# Substitutions in a nanobody against an SCP2 domain-containing protein

The target was an SCP2 domain-containing protein from *Thermoanaerobaculum*.

Target sequence: MELAKLFSQEGGEALRAAINAQERWQKEAAGWTAALGLVVEQSAGSQALLVKLENGTCQEVRPVAEAELEHADFVLRGSESLWRGILSGQVDPVGAVFMGKLKVARGNVMALSARTGAARLLLETAKGVLEGLA

Starting nanobody, numbered sequentially along the chain: QVQLQESGGGLVQPGGSLRLSCAASGSISSLNEIGWYRQDPGKGRELVALIDSDGNTAYAGSVKGRFTISRDNAKNTVYLEMSSLKPEDTAVYYCNAFQGGESGPFQDFWGQGTQVTVSS

Computed backbone of the complex, before any changes:
Amino acid sequence: MELAKLFSQEGGEALRAAINAQERWQKEAAGWTAALGLVVEQSAGSQALLVKLENGTCQEVRPVAEAELEHADFVLRGSESLWRGILSGQVDPVGAVFMGKLKVARGNVMALSARTGAARLLLETAKGVLEGLA
Amino acid sequence: QVQLQESGGGLVQPGGSLRLSCAASGSISSLNEIGWYRQDPGKGRELVALIDSDGNTAYAGSVKGRFTISRDNAKNTVYLEMSSLKPEDTAVYYCNAFQGGESGPFQDFWGQGTQVTVSS
């Protein structure tokens, strides 16, 4: 599993299109406007994705430098091994946040607790994009 | 497919206690994570407590120290022991189970919910 494929321009656009095509997304993300940062820690730096939501629609997903996330509403940071576990389906992303494995580096954890279904669906969809089976 | 059924809700006075039960139709030992969520009318479901297959637990800050999640694998049941209940704990409580897999979608199972009402 190559996380670099997801954390790319092509992977980001594929995720944006795939998540908007999910019928469940309309319900889970209804009314949600937020900018999210997903950060993979690596020994020599990090990789990051920006996910922009406007009124339940995913408007943009693209790779960014971590510094570009200073205005994001939420930033989730974790090790490469943790993200591989999440994106392989071995680790529940909700559990990872609330058990402290996936750090909320920016944003209010309580505000995220109301959006657990959207978070799971986003990451489930990212798994599908990485698998290339969509 | 796992089916989940909650029980144990009811009316209780402030400071009281309740135990919620979540009975599963299959073995809970193979599920990655089981949790309790609650929902106020007109709002989304919010996390209350989680327990994973290794027995690690996590709690929302608003309930930490008052609620305890536990599991009984022999009975395929997860419990939420609620004490020192407050009016703001009033909600419909839902059981949820998560199971990921190496191939295919994440599996996310919900119960029907049980009402907890805390009022004087």

Every structure and binding outcome described here came from computation, not from measurement.

## Step 1: Ser103 to Trp and Phe106 to Asn

In the nanobody's CDR3, Ser103 grazed the target's Lys127, while Phe106 lay against Gly89, Glu124 and Lys127 and made a backbone hydrogen bond to Glu124. Relative to the parent sequence, here the starting design, the pair made the predicted interaction weaker. The variant could not be placed reliably on the target. Losing the broad aromatic surface at 106 was a plausible cause, although the bulky Trp103 may have contributed.

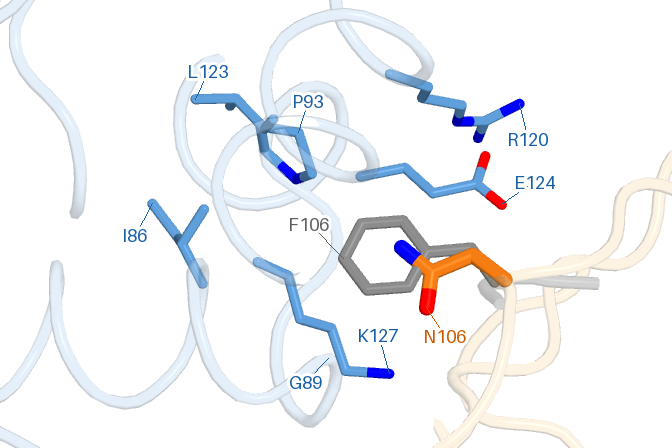
Phe106 to Asn near the target's Gly89, Glu124 and Lys127, with the old side chain gray, the new one orange and target residues blue. Each close-up shows one of several predicted models, with close polar atoms joined by dashes; a bond that most other predictions lack is treated as absent in the text.

## Step 2: Asn32 to Asp and Gly100 to Ser

Asn32 in CDR1 and Gly100 in CDR3 brushed the target's Gln90 and Gly89, respectively. The substitutions were predicted to reduce binding, and no dependable pose emerged. Such light contacts did little to explain the loss.

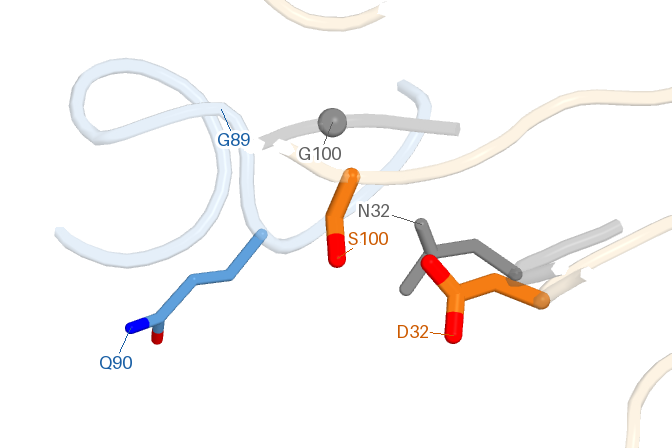
Asn32 to Asp and Gly100 to Ser beside the target's Gly89 and Gln90.

## Step 3: Ala58 to Gly

Ala58 in CDR2 rested on the target's Phe98 and Met99. The Gly variant seemed, in the model, to bind about as strongly as the parent sequence, which was retained. Gly58 scarcely reached either residue, and the nanobody's Leu50 shifted from the target's Val94 to Met99. The methyl group was apparently dispensable.

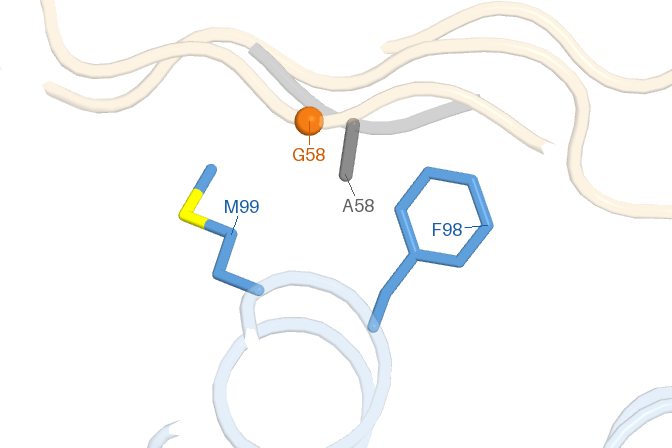
Ala58 to Gly next to the target's Phe98 and Met99.

## Step 4: Leu50 to Lys and Pro105 to Ala

Leu50 in CDR2 sat against the target's Val94, and Pro105 in CDR3 just reached Glu124. With these substitutions, predicted binding went down, and the placement became uncertain. A charged amine is probably a poor partner for a hydrophobic patch, but removing the proline could also have loosened CDR3.

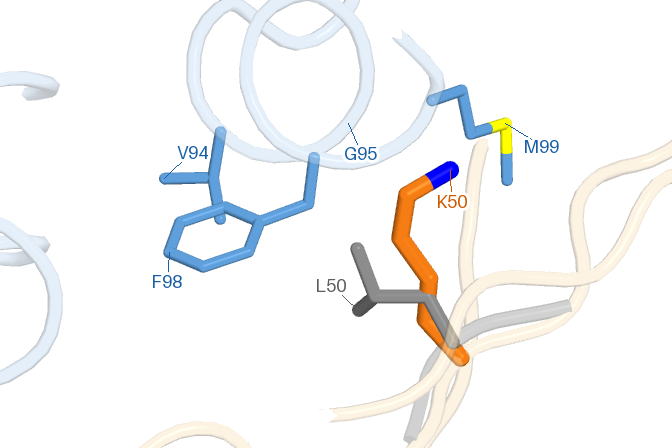
Leu50 to Lys, laid onto the parent's pose, near the target's Val94, Phe98 and Met99.

## Step 5: Thr57 to Trp and Phe98 to Tyr

Thr57 in CDR2 skimmed the target's Met99, while the nanobody's Phe98, in CDR3, pressed against Asp92 and Arg120. Compared with the parent sequence, the pair weakened the modelled interaction and left no trustworthy pose. Either the large indole or the added hydroxyl might have been hard to accommodate.

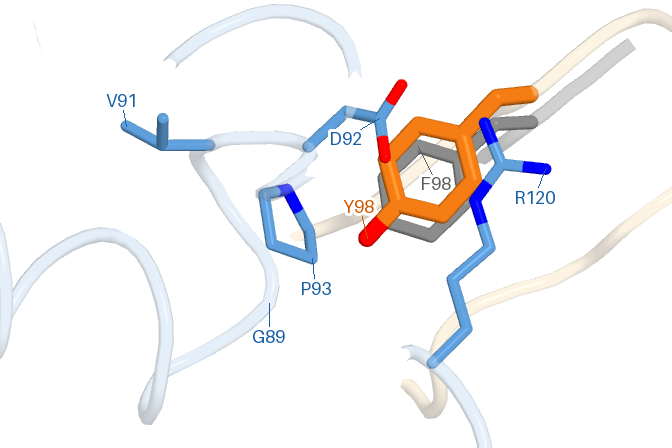
Phe98 to Tyr in the nanobody, near the target's Asp92 and Arg120.

## Step 6: Phe98 to Leu

This step changed only the nanobody's Phe98, the ring lying against the target's Asp92 and Arg120. Leucine was predicted to do essentially nothing to binding and was not carried forward. It kept both contacts, while the nanobody's Phe106 picked up Asp92 and Leu50 traded Val94 for Met99. The site seemed content with a nonpolar side chain, aromatic or not.

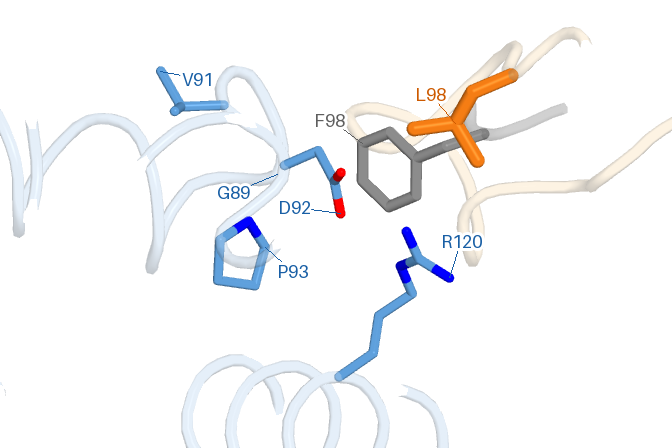
Phe98 to Leu in the nanobody, near the target's Asp92 and Arg120.

## Step 7: Gly104 to Leu

Gly104 in CDR3 made a backbone hydrogen bond to the target's Lys127. The Leu variant appeared, by prediction, to bind far more strongly than the parent sequence, and replaced it. The hydrogen bond survived, the backbone of the nanobody's Gly101 gained one to Lys127, and Glu102 paired main chain to main chain with the target's Ser88. Since the leucine added no packing of its own, the likely explanation was indirect: replacing a flexible glycine may have favored a loop shape that suited the target.

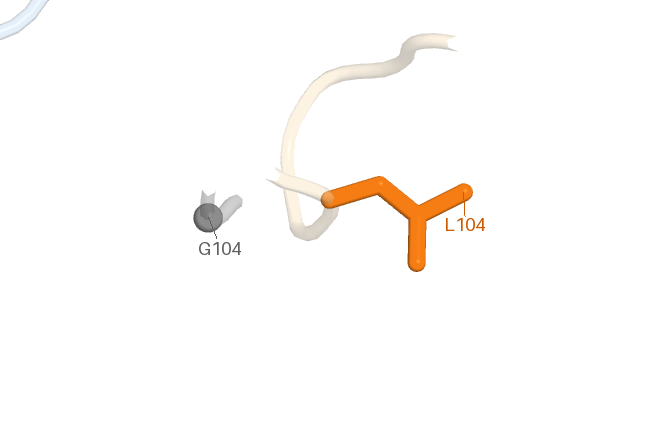
Gly104 to Leu, with no target residue close enough to be drawn.

## Step 8: Phe106 to Trp and Asp108 to Glu

In CDR3, Phe106 now covered the target's Gly89, Leu123, Glu124 and Lys127, keeping its backbone bond to Glu124, and Asp108 formed a salt bridge with Arg120. Predicted binding fell sharply with this pair, and no convincing pose remained. Both substitutions preserved the chemistry while adding size, so perhaps this loop could not absorb them together. Neither could be blamed individually.

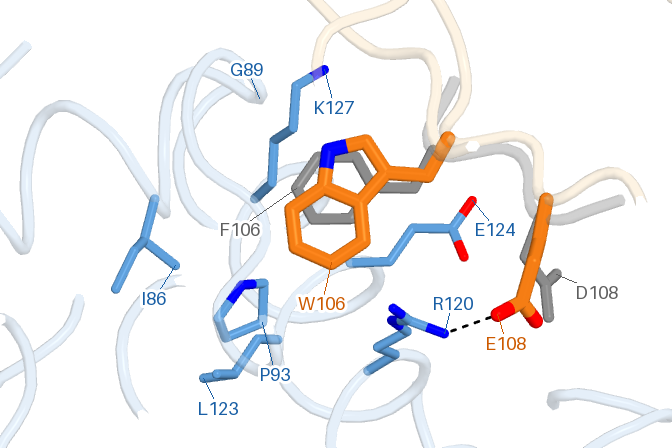
Phe106 to Trp and Asp108 to Glu near the target's Arg120, Leu123, Glu124 and Lys127.

## Step 9: Gly100 to Ser, Gly101 to Leu and Pro105 to Gln

Within CDR3, Gly100 and Pro105 lightly touched the target's Gly89 and Glu124, and the backbone of Gly101 bonded to Lys127. Relative to the parent sequence, the trio made the computed interaction much weaker, with no reliable placement. Glycine and proline have unusual backbone preferences, so replacing them together may have reshaped the loop.

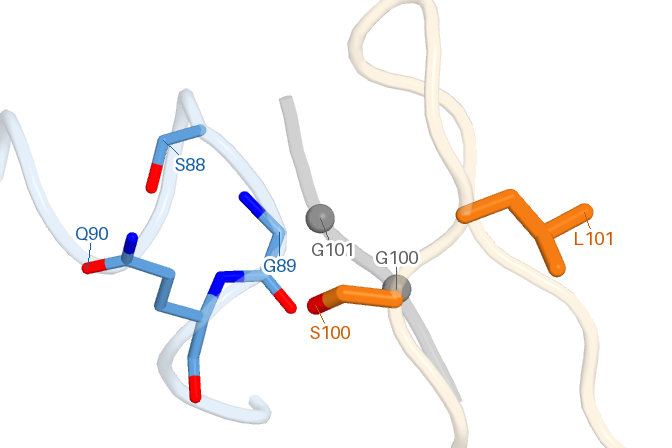
Gly100 to Ser and Gly101 to Leu, laid onto the parent's pose, near the target's Ser88, Gly89 and Gln90.

## Step 10: Glu33 to Tyr and Thr57 to Met

Glu33 in CDR1 lay against the target's Asp92, despite their like charges, and hydrogen-bonded to the backbone of Gly95. Thr57 had only glancing contact with the target's Met99. The pair was predicted to reduce binding greatly.

Tyr33 spread across Asp92, Gly95 and Met99 but lost the hydrogen bond, and Met57 stayed peripheral. The nanobody's Leu50 left Val94 for the target's Gly95, Phe98 and Met99. The ring may have been too bulky, although Met57 could not be excluded as a cause.

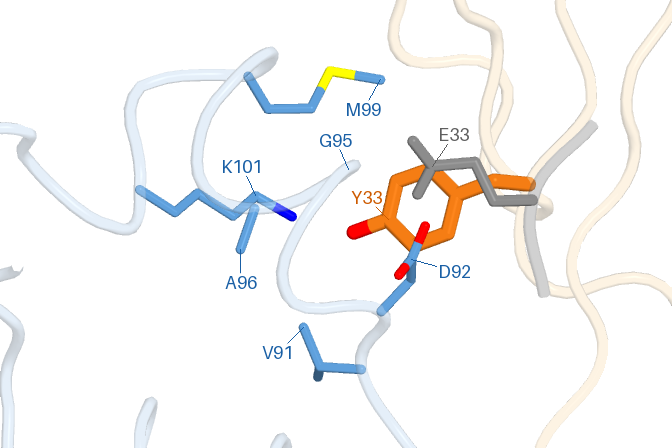
Glu33 to Tyr near the target's Asp92, Gly95 and Met99.

## Step 11: Gly101 to Lys

Gly101 in CDR3 contributed a backbone hydrogen bond to the target's Lys127. The Lys variant seemed to bind less strongly than the parent sequence in the model. The bond disappeared, and Lys101 only skirted the target's Ser88, Gly89 and Lys127. As in step 9, the loop may have needed glycine's conformational freedom here.

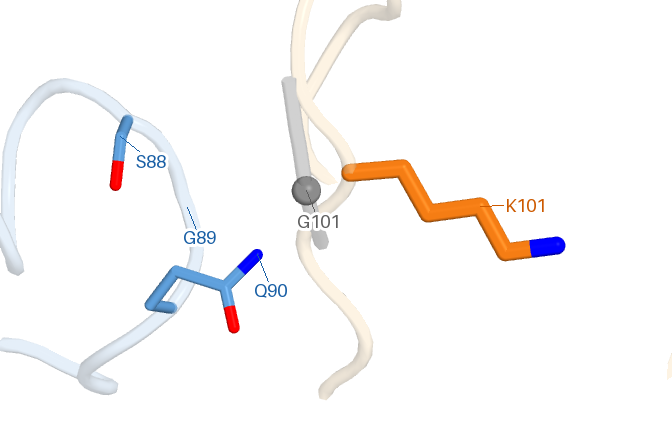
Gly101 to Lys near the target's Ser88, Gly89 and Gln90.

## Step 12: Glu33 to Lys

This substitution reversed the charge of the nanobody's Glu33, which sat beside the target's Asp92 and bonded to the Gly95 backbone. Predicted binding dropped steeply, and the variant had no credible pose. An opposite charge was evidently not enough. Lysine, like tyrosine, may have been too long for the space, and the target's nearby Arg120 could also have repelled it.

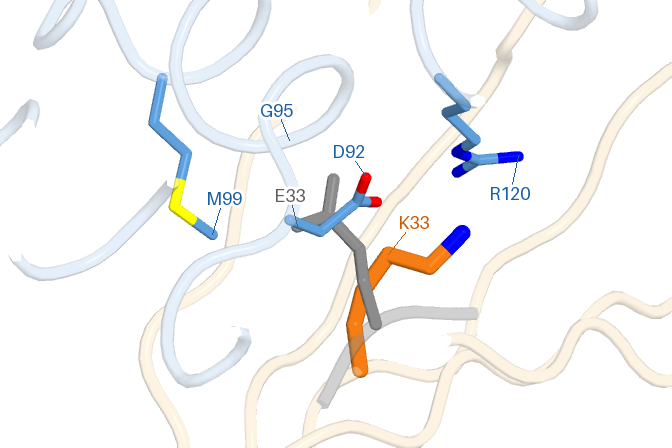
Glu33 to Lys near the target's Asp92, Gly95 and Arg120.

## Step 13: Glu33 to Thr and Asp108 to Glu

The nanobody's Glu33 still faced the target's Asp92 and bonded to Gly95, while Asp108 paired with Arg120. Relative to the parent sequence, these substitutions made the predicted interaction stronger, and both were carried forward.

Thr33 nestled against Asp92 and hydrogen-bonded to it, and Glu108 kept the salt bridge. In the framework, Tyr37 gained a hydrogen bond to the target's Thr116, and Leu47 gained packing and a main-chain bond with Ser113, though Phe106 lost its backbone bond to Glu124. A short, neutral hydroxyl side chain plausibly relieved the repulsion without crowding the site, but its effect was not separated from that of Glu108.

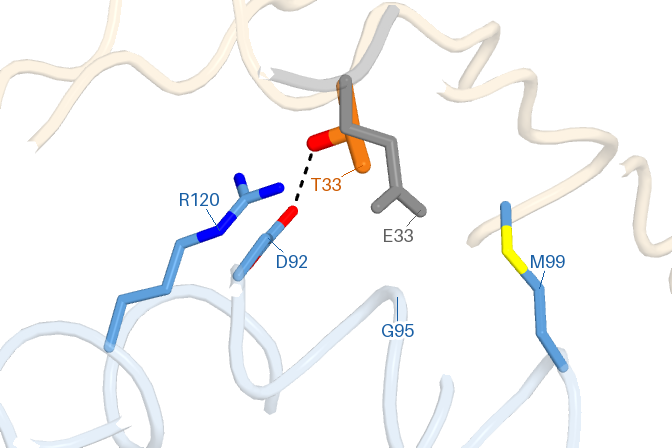
Glu33 to Thr near the target's Asp92, Gly95 and Arg120.

## Step 14: Asn56 to Asp, Ala58 to Gly and Phe106 to Trp

In CDR2, Asn56 grazed the target's Met99 and Lys101, and Ala58 rested on its Phe98 and Met99. Phe106 in CDR3 covered Gly89, Leu123, Glu124 and Lys127. The combination was predicted to enhance binding and became the parent sequence.

Asp56 formed a salt bridge with Lys101, Gly58 largely lost contact, and Trp106 covered the same patch as phenylalanine. The nanobody's Leu104 now leaned on Glu124 and Lys127, while Glu102 gave up its bond to Ser88 and approached the like-charged Glu131. The salt bridge or the fuller CDR3 packing could have been responsible. Trp106 and Glu108, unfavorable together in step 8, were now both present, suggesting that their effect depended on the surrounding sequence.

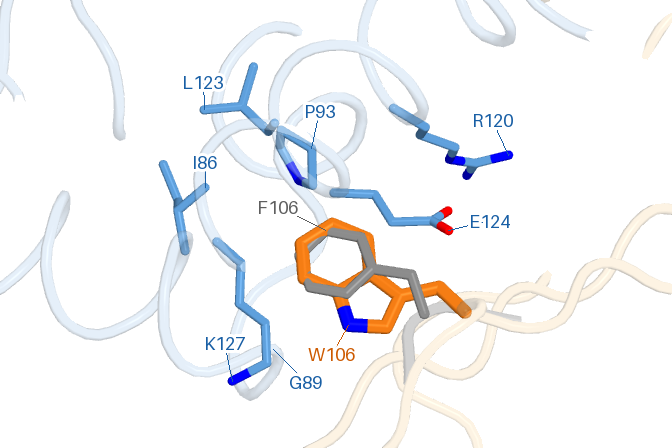
Phe106 to Trp near the target's Gly89, Leu123, Glu124 and Lys127.

## Step 15: Asp56 to Gln

Asp56 in CDR2 held the salt bridge to the target's Lys101. The Gln variant appeared to bind about as strongly as the parent sequence in the prediction, so Asp stayed. Gln56 merely brushed Met99 and Lys101. The bridge therefore seemed to be worth little, and was unlikely to explain the previous gain alone.

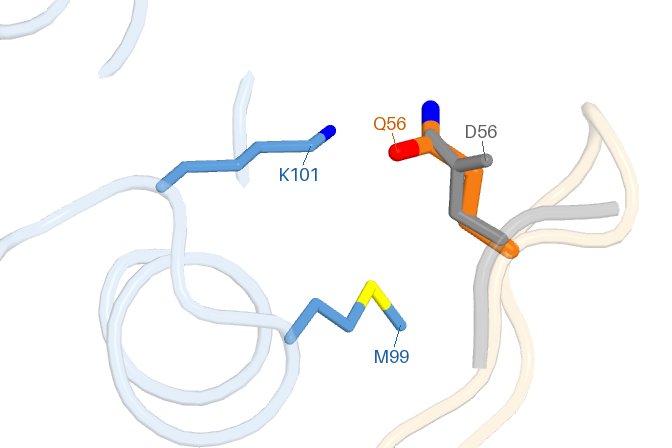
Asp56 to Gln near the target's Met99 and Lys101.

## Step 16: Phe98 to Tyr

The nanobody's Phe98 still lay against the target's Asp92 and Arg120. With tyrosine as the sole change, predicted binding went down. Tyr98 kept both contacts, Asp56 settled against the target's Lys101, and Glu102 moved away from Glu131, but Leu104 lost its packing with Glu124 and Lys127. The hydroxyl may have displaced CDR3, which would fit both step 5 and the tolerance of leucine here.

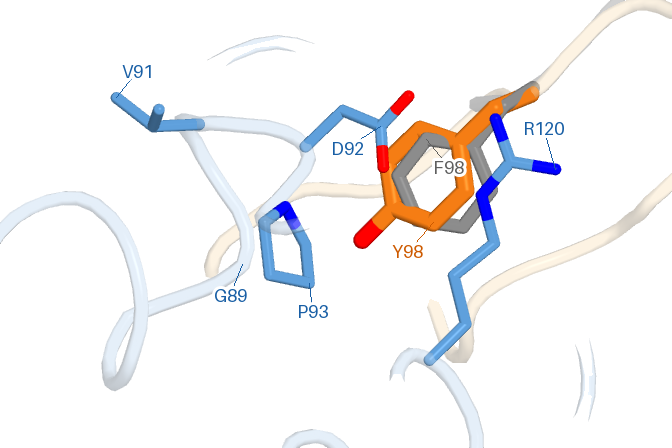
Phe98 to Tyr in the nanobody, near the target's Asp92, Pro93 and Arg120.

## Step 17: Leu50 to Phe and Leu104 to Tyr

Leu50 in CDR2 contacted the target's Val94, and Leu104 in CDR3 lay along Glu124 and Lys127. Against the parent sequence, the pair made the modelled interaction much weaker, and no pose could be assigned with confidence. A rigid ring may have fitted poorly at either site.

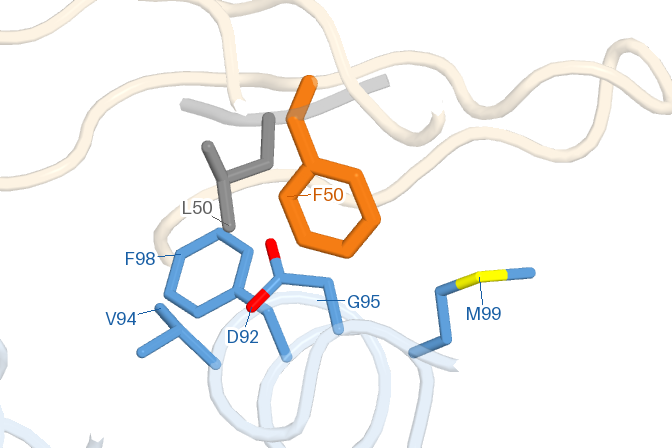
Leu50 to Phe near the target's Val94, Gly95, Phe98 and Met99.

## What the predictions favored

The best design came from step 14. It carried Glu33 to Thr, Asn56 to Asp, Ala58 to Gly, Gly104 to Leu, Phe106 to Trp and Asp108 to Glu. It was predicted to bind far better than the start, with a confidently modelled interface.

Final sequence: QVQLQESGGGLVQPGGSLRLSCAASGSISSLNTIGWYRQDPGKGRELVALIDSDGDTGYAGSVKGRFTISRDNAKNTVYLEMSSLKPEDTAVYYCNAFQGGESLPWQEFWGQGTQVTVSS

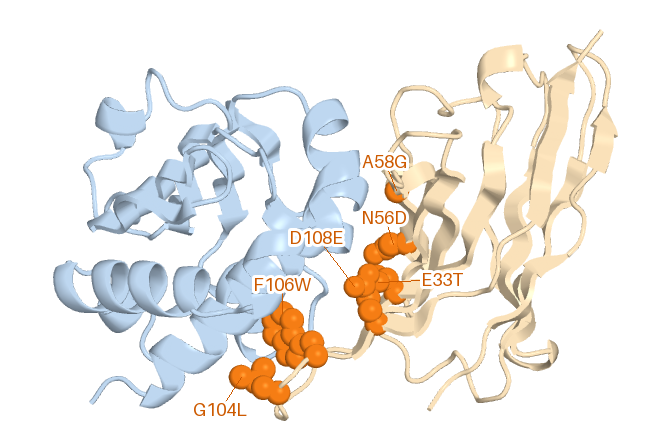
The final complex, with the target pale blue, the nanobody pale orange and side chains that differ from the start as orange spheres.

Around the target's Asp92 and Arg120, the predictions favored a small hydroxyl side chain at nanobody position 33, where Thr finally bonded to both, and a nonpolar Phe or Leu at 98. Arg120 also took a hydrogen bond from the nanobody's Asn96 and a salt bridge from an acid at 108.

Along the target's Leu123, Glu124 and Lys127, they favored an aromatic at 106 and leucine at 104, the only substitution to give a large predicted gain by itself. Glycine was preferred at 101, where its backbone finally bonded to the target's Gly89, while the neighboring Glu102 paired with Lys127.

The target's hydrophobic Val94 and Phe98 were met by the nanobody's Leu50 and Leu47, with Tyr37 bonding to Thr116 and Asp52 reaching Met99 and Lys101. Nanobody positions 56 and 58 tolerated the changes tried.

The clearest things to avoid in the nanobody were Lys at 33 or 101 and Tyr at 98, each unfavorable alone. Tyr at 33 or 104, Asn at 106 and replacements for Leu50, Gly100 or Pro105 fared poorly too, but were tested only in combinations and remained suspects.